# Redesigning an antibody against an A/G-specific adenine glycosylase

The starting design is an antibody Fv that meets its target, an A/G-specific adenine glycosylase from Actinomycetes, mainly through its heavy chain (HC), helped by the light chain (LC). All structures and outcomes here are computed predictions, untested by experiment.

Target: MRGLLLAVLRDAPGPVPHQRLDQVWHDDVQRARALAGLVTDGLVEPVGEESFRLAGDGPPVPLPRP

Starting design: VH: QVQLQESGPGLVKPSETLSLTCTVSGGSKFFPVYPRGWIRQPPGKGLEWIGSIQHSERTYYNPSLKSRVTISVDTSKNQFSLKMNSMTAADTAVYYCARGRVQRISRRRRKRQFHFEYWGQGTLVTVSS VL: QSALTQPPSVSGAPGQRVAISCTGSSAYIGAGNGVHWYQQLPRTAPKLLIYGNSYRVSGVPDRFSGSQSGTSASLVITGLQPEDEADYFCQSYDSSTNYAVFGTGTKVTVL

Predicted structure:
């Protein structure tokens, strides 16, 4: 599961909408857990509220103003 | 426009259990990908991390509080909760919920950083007879 | 959670420079952990100002800056303004234990 999500993110030119990631696997619960694990491990990071990308070794993603 | 709101009783009797809920709202669907935490602040004092939940299954607690704290999540309601048993006067504080972000610092050392991006407004919980 | 120590207070006149230290063990600062800084205005929730030692949250004025060296981190405010009067907290995270810790807090007074 994690490998399928990473493959989509690796091949993308920029942040990937969650709708595209939703197509990777039929089980929503397993997919959400895998994505959350990748984010927790710092391998994937959210962009805005609806997209994701591979984490880089560079500067963190900018945050919106409070 | 992510917003967090604490809800629960403002008054708790000694020895009873505090139960607080944090509701996360915003313009997009809730994803359980964000770590979530509870932090408290006694009046006039500093911030104390109570605990965090990272995705739906991994909870981490301040060692000084661990024996009496439980954090849980309800993803269908976009909520997470704090239960703290055996409340005493020393537990009187403003309780904040927060949503965090994990970021990688070093791949070679598997190091990560974790900060709290969004905070609720806080709710005062008083422990009194 | 005395693992991160800050001075209890600092003060400066408008336009002056103040610096707030955050000192901890190698487990929390000296091992290259990111240090984050929060501003808490009176009777409000904390707000993230600086993350990862030196990255400003969007909209934070550039008179706020952060740095880290050795087992210490620093938040510097230049051009001090009356609205900067607040409590400031550093925060770190140990990824091996998944524990977060807040500093003891510093009250900034604008004279």

Numbering is sequential along each chain. HC V33 rests on a hydrophobic target patch of L35, A36, V39 and F52. HC R99 and R104, in CDR-H3, form salt bridges with target E49 and D57, while LC Y51 and Y55 lie along the target's proline-rich tail. This design is the first running best.

## Design 1

What is the binding outcome of LC Y51F, Y55R and S58N?

Result: A large predicted reduction, with no reliable pose. LC Y51F removes the hydroxyl that bonds to the backbone of target V61, and Y55R replaces a ring lying against target P59 and P60. Flat rings suit prolines, so that loss may matter.

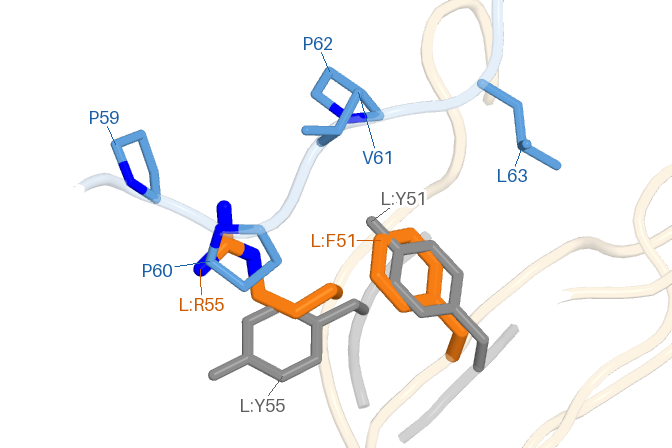
LC Y51F and Y55R near target P59 to L63, with old side chains gray, new ones orange and target residues blue. Throughout, dashed lines are the polar contacts of just the one model drawn; the text counts only contacts that most of the models share.

## Design 2

Would HC R104L and E117I with LC Y51M hurt the binder's grip?

Result: Yes, predicted binding weakens sharply, and the placement becomes uncertain. Leucine cannot reproduce HC R104's salt bridge to target D57 or its hydrogen bond to the A55 backbone. The other swaps alter residues touching target L63, so the blame may be shared.

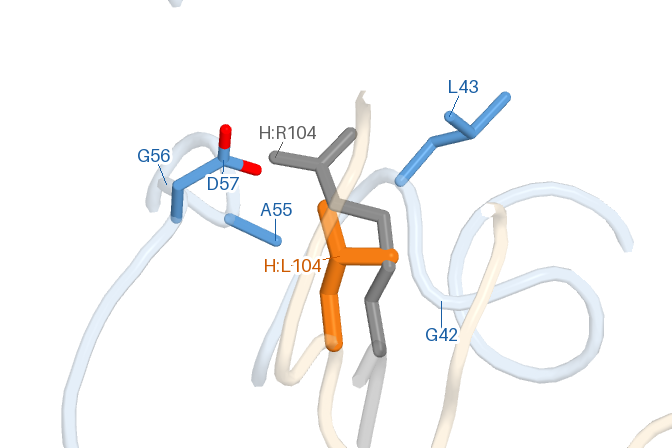
HC R104L near target G42, A55 and D57.

## Design 3

Rank HC F30Y with Q103Y against the running best: which binds more strongly?

Result: Neither; they are predicted to be equivalent, so the swaps are dropped. HC F30 had no lasting contact, whereas Y30 nestles against target H18, A32, L35 and F52 and hydrogen-bonds to D22 and R31. HC Y103 gives up the glutamine's contact with target P60, possibly offsetting that gain.

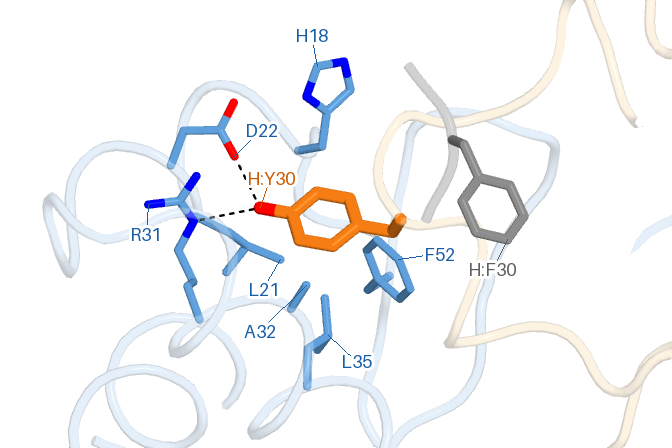
HC F30Y among target H18, D22, R31, L35 and F52.

## Design 4

What is the binding outcome of HC E57M with LC S58N?

Result: A predicted reduction, without a dependable pose. Neutral methionine cannot keep HC E57's salt bridge to target R33, while LC S58 only grazed the tail. Either swap could be responsible.

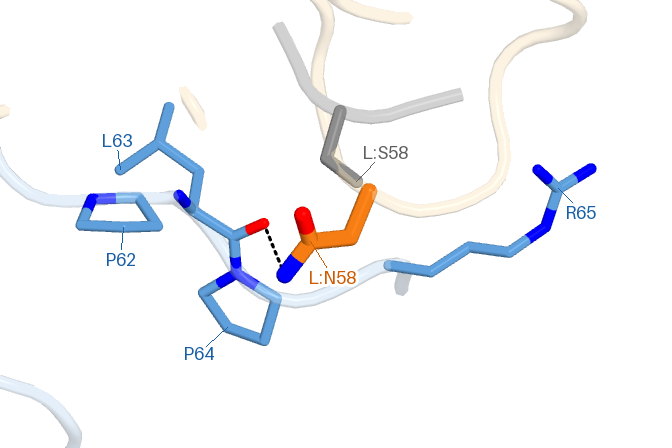
LC S58N beside target P62 to R65.

## Design 5

Would HC S28T, Y34K and R104Y hurt the binder's grip?

Result: Yes, severely in the prediction, which finds no convincing pose. HC S28 and Y34 hydrogen-bonded to the backbone of target E49 and G48, respectively. Those bonds are put at risk, and HC R104's charge pairing with target D57 is again removed.

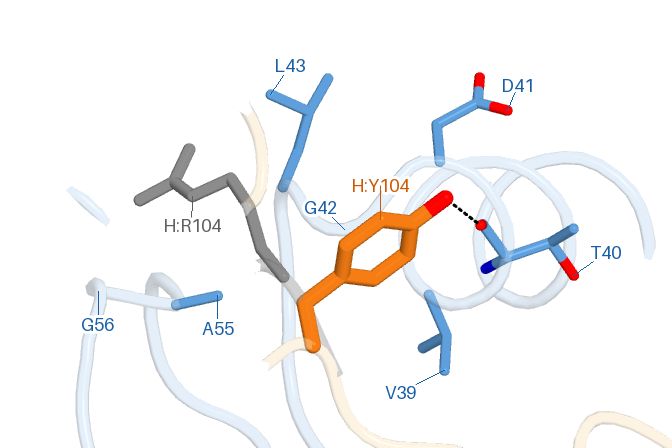
HC R104Y near target G42, L43 and A55.

## Design 6

Which binds more strongly, the running best or HC R101V and Y118W with LC S58D?

Result: The running best, by a wide predicted margin; the variant has no settled placement. HC R101 reached the backbone of target P46 and lay against L63, a span that short, nonpolar valine probably cannot cover. The other two positions made only glancing contact.

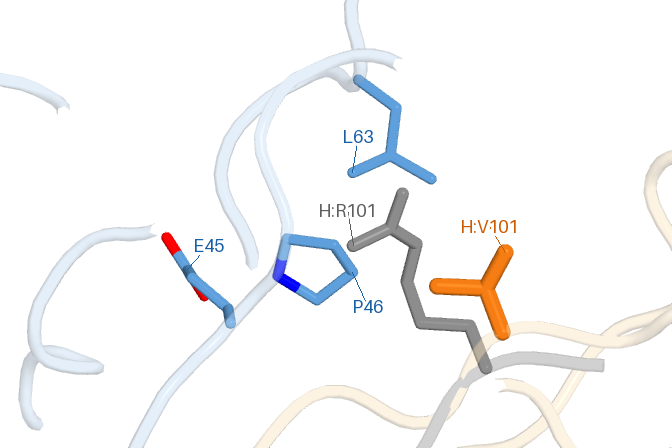
HC R101V near target E45, P46 and L63.

## Design 7

What is the binding outcome of HC V33K with Q103I?

Result: A steep predicted reduction, with no trustworthy pose. HC V33K puts a charge on the hydrophobic patch around target L35 and F52, where burying it would probably be costly. HC Q103I also changes a contact with target P60.

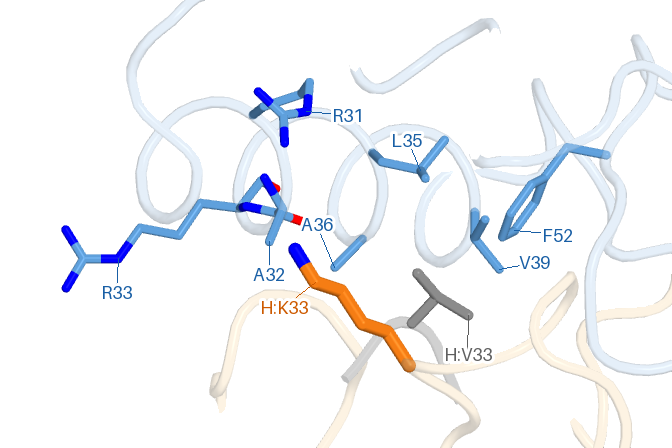
HC V33K at target L35, A36, V39 and F52.

## Design 8

Would HC E57G, Q103Y and R112Y hurt the binder's grip?

Result: Yes, predicted binding falls greatly and the pose is unresolved. The original residues contacted target R33, P60 and the T40 backbone, respectively. Disturbing all three together may be too much for this interface.

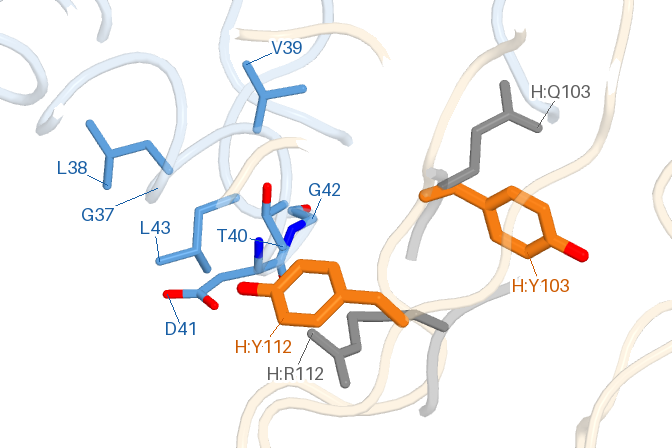
HC Q103Y and R112Y, with target G37 to L43.

## Design 9

Rank HC F31L with R99V against the running best.

Result: The running best is predicted to bind far more strongly, and the variant cannot be placed reliably. Valine abolishes HC R99's salt bridge with target E49. HC F31 had no regular target contact, though it might support its own loop.

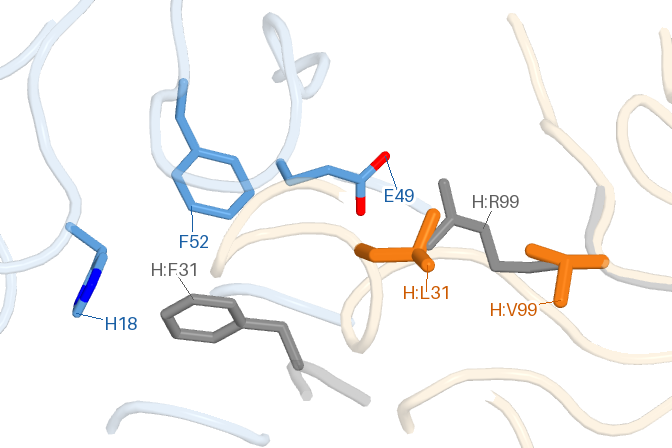
HC F31L and R99V, with target H18, E49 and F52.

## Design 10

What is the binding outcome of HC F30Y, Y60H and E117D?

Result: A predicted improvement, and all three swaps enter the running best. HC Y30 again lays its ring against target H18, A32, L35 and F52, with its hydroxyl bonding to D22 and R31. Neighbouring HC K29 pairs with target D22. HC H60 makes no lasting contact, and D117 loosens its hold on target L63. The tyrosine is the likeliest contributor, but design 3 had the same tyrosine contacts without a gain.

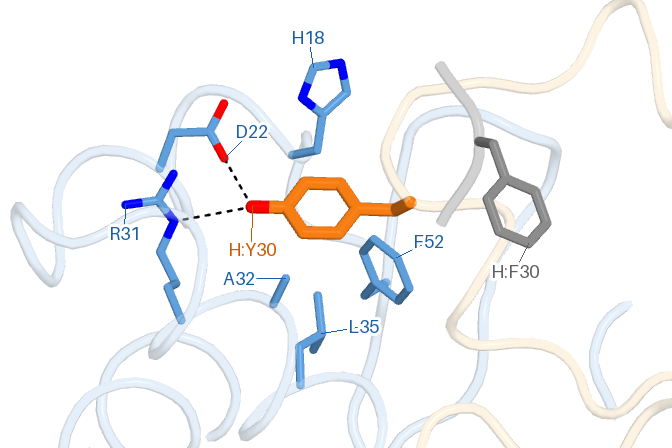
HC F30Y with target H18, D22, R31, A32, L35 and F52.

## Design 11

Would HC P32W with R112Y hurt the binder's grip?

Result: Yes, predicted binding weakens. HC Y112 adds packing on target D41 and G42 and a bond to the D41 backbone, while W32, like the proline, only brushes target A36. These contacts do not explain the drop; losing proline's rigidity might.

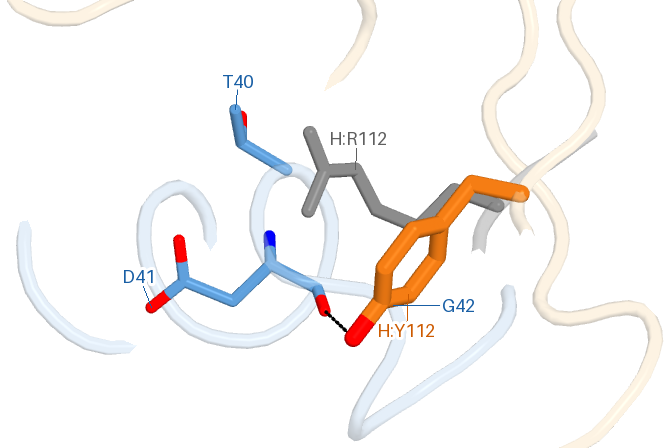
HC R112Y beside target T40, D41 and G42.

## Design 12

Which binds more strongly, the running best or HC R99N and Y118Q with LC S58E?

Result: The running best, in the prediction. HC N99 loses the salt bridge to target E49, and HC Q118 loses the tyrosine's contact with target P66. LC E58 touches target R65 but gives up the serine's hydrogen bonds to the L63 backbone. The pose shifts, plausibly because several anchors go at once.

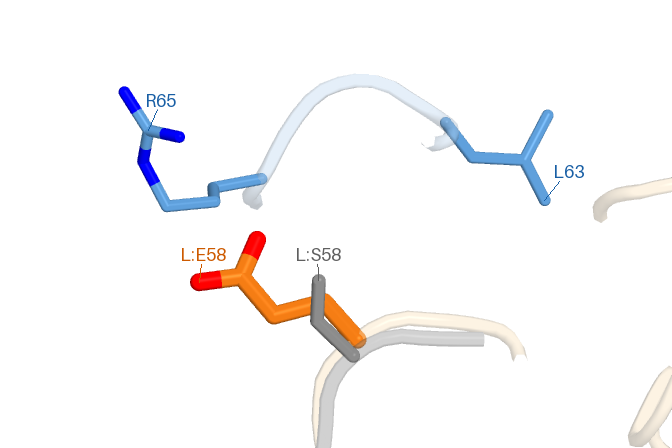
LC S58E near target L63 and R65.

## Design 13

What is the binding outcome of HC Y30A with R101W?

Result: A major predicted reduction, leaving the pose in doubt. Alanine lacks both the ring and the hydroxyl that HC Y30 uses around target F52 and D22. Bulky tryptophan may also fit poorly where HC R101 reached target P46.

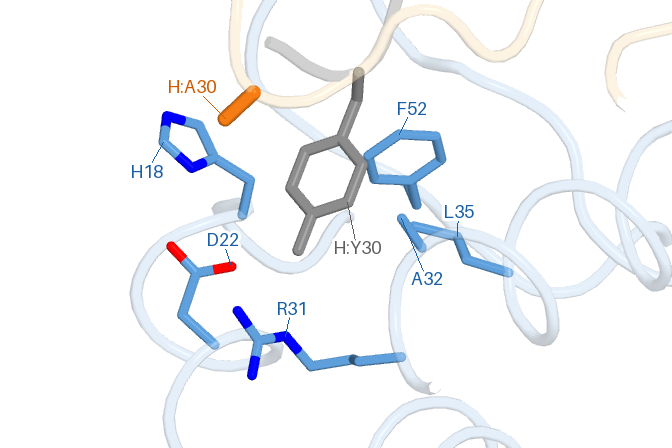
HC Y30A amid target H18, D22, R31 and F52.

## Design 14

Would HC Y30I and R99I with LC Y55Q hurt the binder's grip?

Result: Yes, heavily in the prediction, with no credible pose. Isoleucine keeps HC position 30 hydrophobic but cannot bond to target D22 or R31. The salt bridge to target E49 and the ring against target P59 and P60 also disappear, so no single cause stands out.

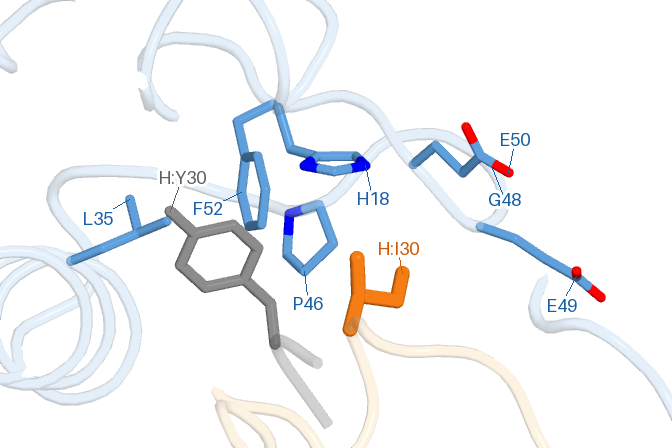
HC Y30I with target H18, L35 and F52.

## Design 15

Rank HC E57G with LC G34Y and Y51I against the running best.

Result: The variant is predicted to bind more strongly and becomes the running best. LC Y34 supplies a ring against target P59 and P60, where glycine offered nothing. LC I51 trades the tyrosine's backbone hydrogen bonds for packing on target V61 and P62. HC E57 had already lost its salt bridge, so glycine costs no contact. Better coverage of the tail is a plausible explanation.

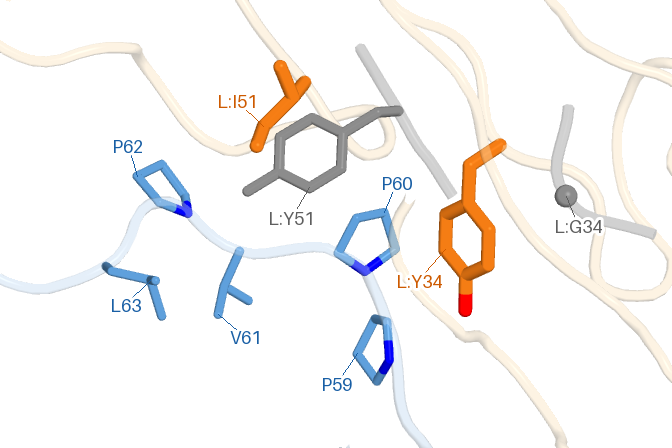
LC Y51I and G34Y along target P59 to L63.

## Design 16

What is the binding outcome of HC Q103Y and R112Y with LC Y28N?

Result: A large predicted reduction. HC Y103 moves from target P60 to G58 and P59, HC Y112 engages target D41 and G42, and LC position 28 stays out of contact. Meanwhile, HC R104 loses its bonds to the backbone of target G42 and A55, which may outweigh the new packing.

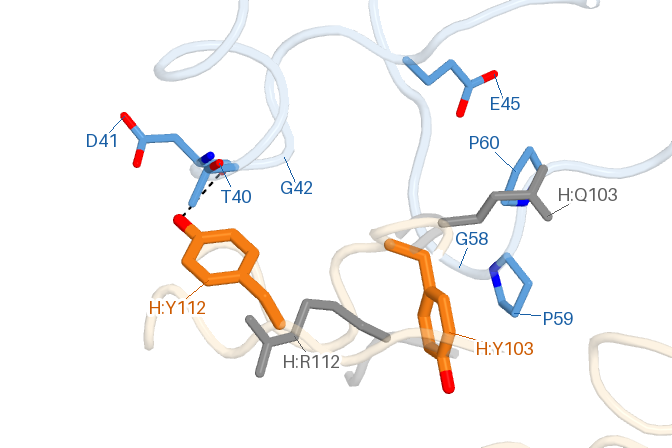
HC Q103Y and R112Y near target D41, G42, G58 and P59.

## Design 17

Would HC S56G with R112Y hurt the binder's grip?

Result: No, predicted binding improves, and both swaps join the running best. HC G56 makes no steady contact, and Y112 only skims target D41 and G42. Nearby, HC Q54 and R58 gain contacts with target T40, and HC H55 with target R33. Glycine's flexibility may let CDR-H2 settle closer, though neither swap is tested alone.

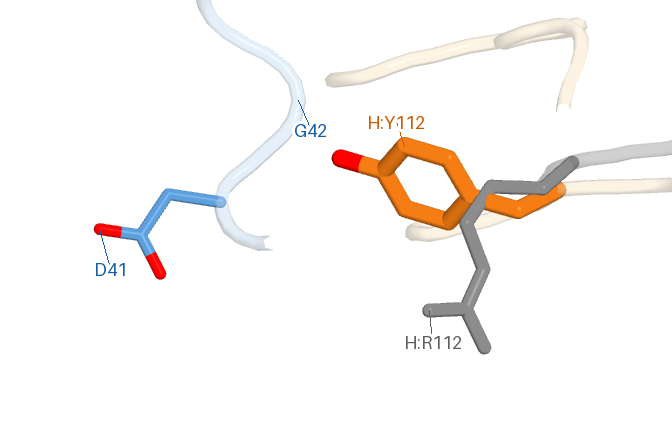
HC R112Y beside target D41 and G42.

## Design 18

Which binds more strongly, the running best or HC P32W and V102I with LC Y99A?

Result: The running best, by a large predicted margin. None of the new side chains holds the target, yet HC Q54 loses target T40 and HC R104 loses its backbone bond to target G58. Altered loop shape may be the cause.

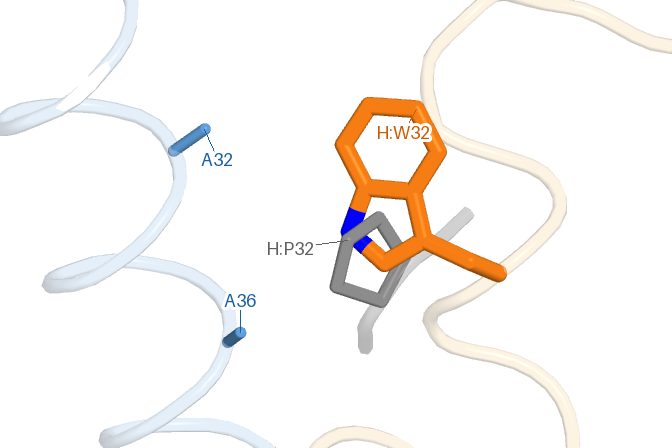
HC P32W near target A32 and A36.

## What this target wants

Design 17 is the overall best, predicted to bind far better than the start, with a confidently modelled interface. It carries HC F30Y, S56G, E57G, Y60H, R112Y and E117D, plus LC G34Y and Y51I.

Final design: VH: QVQLQESGPGLVKPSETLSLTCTVSGGSKYFPVYPRGWIRQPPGKGLEWIGSIQHGGRTHYNPSLKSRVTISVDTSKNQFSLKMNSMTAADTAVYYCARGRVQRISRRRRKYQFHFDYWGQGTLVTVSS VL: QSALTQPPSVSGAPGQRVAISCTGSSAYIGAGNYVHWYQQLPRTAPKLLIIGNSYRVSGVPDRFSGSQSGTSASLVITGLQPEDEADYFCQSYDSSTNYAVFGTGTKVTVL

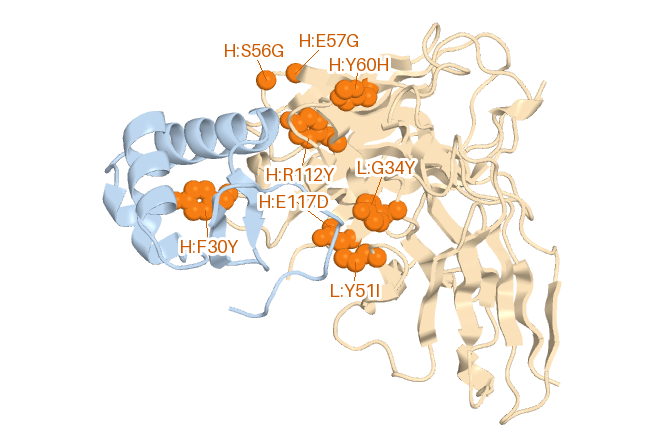
The final complex, with the target pale blue, the binder pale orange and changed side chains as orange spheres.

Because swaps always come in groups, individual preferences are inferences. Around target L35 and F52, the predictions favor a small hydrophobe at HC 33 and tyrosine at HC 30, whose hydroxyl reaches target D22 and R31. They favor positive side chains facing target acids: HC K29 for D22 and D28, HC R99 and R101 for E49, and HC R104 for D57. Along the target's proline-rich tail, they favor tyrosines at LC 34 and 55, isoleucine at LC 51 and glutamine at HC 103.

The predictions argue against replacing those three arginines, putting a charge at HC 33, removing the ring at HC 30 or exchanging HC P32 for tryptophan. Extra contacts alone are not enough: HC Y112 touches the target more in two designs predicted to be weaker than in the final one.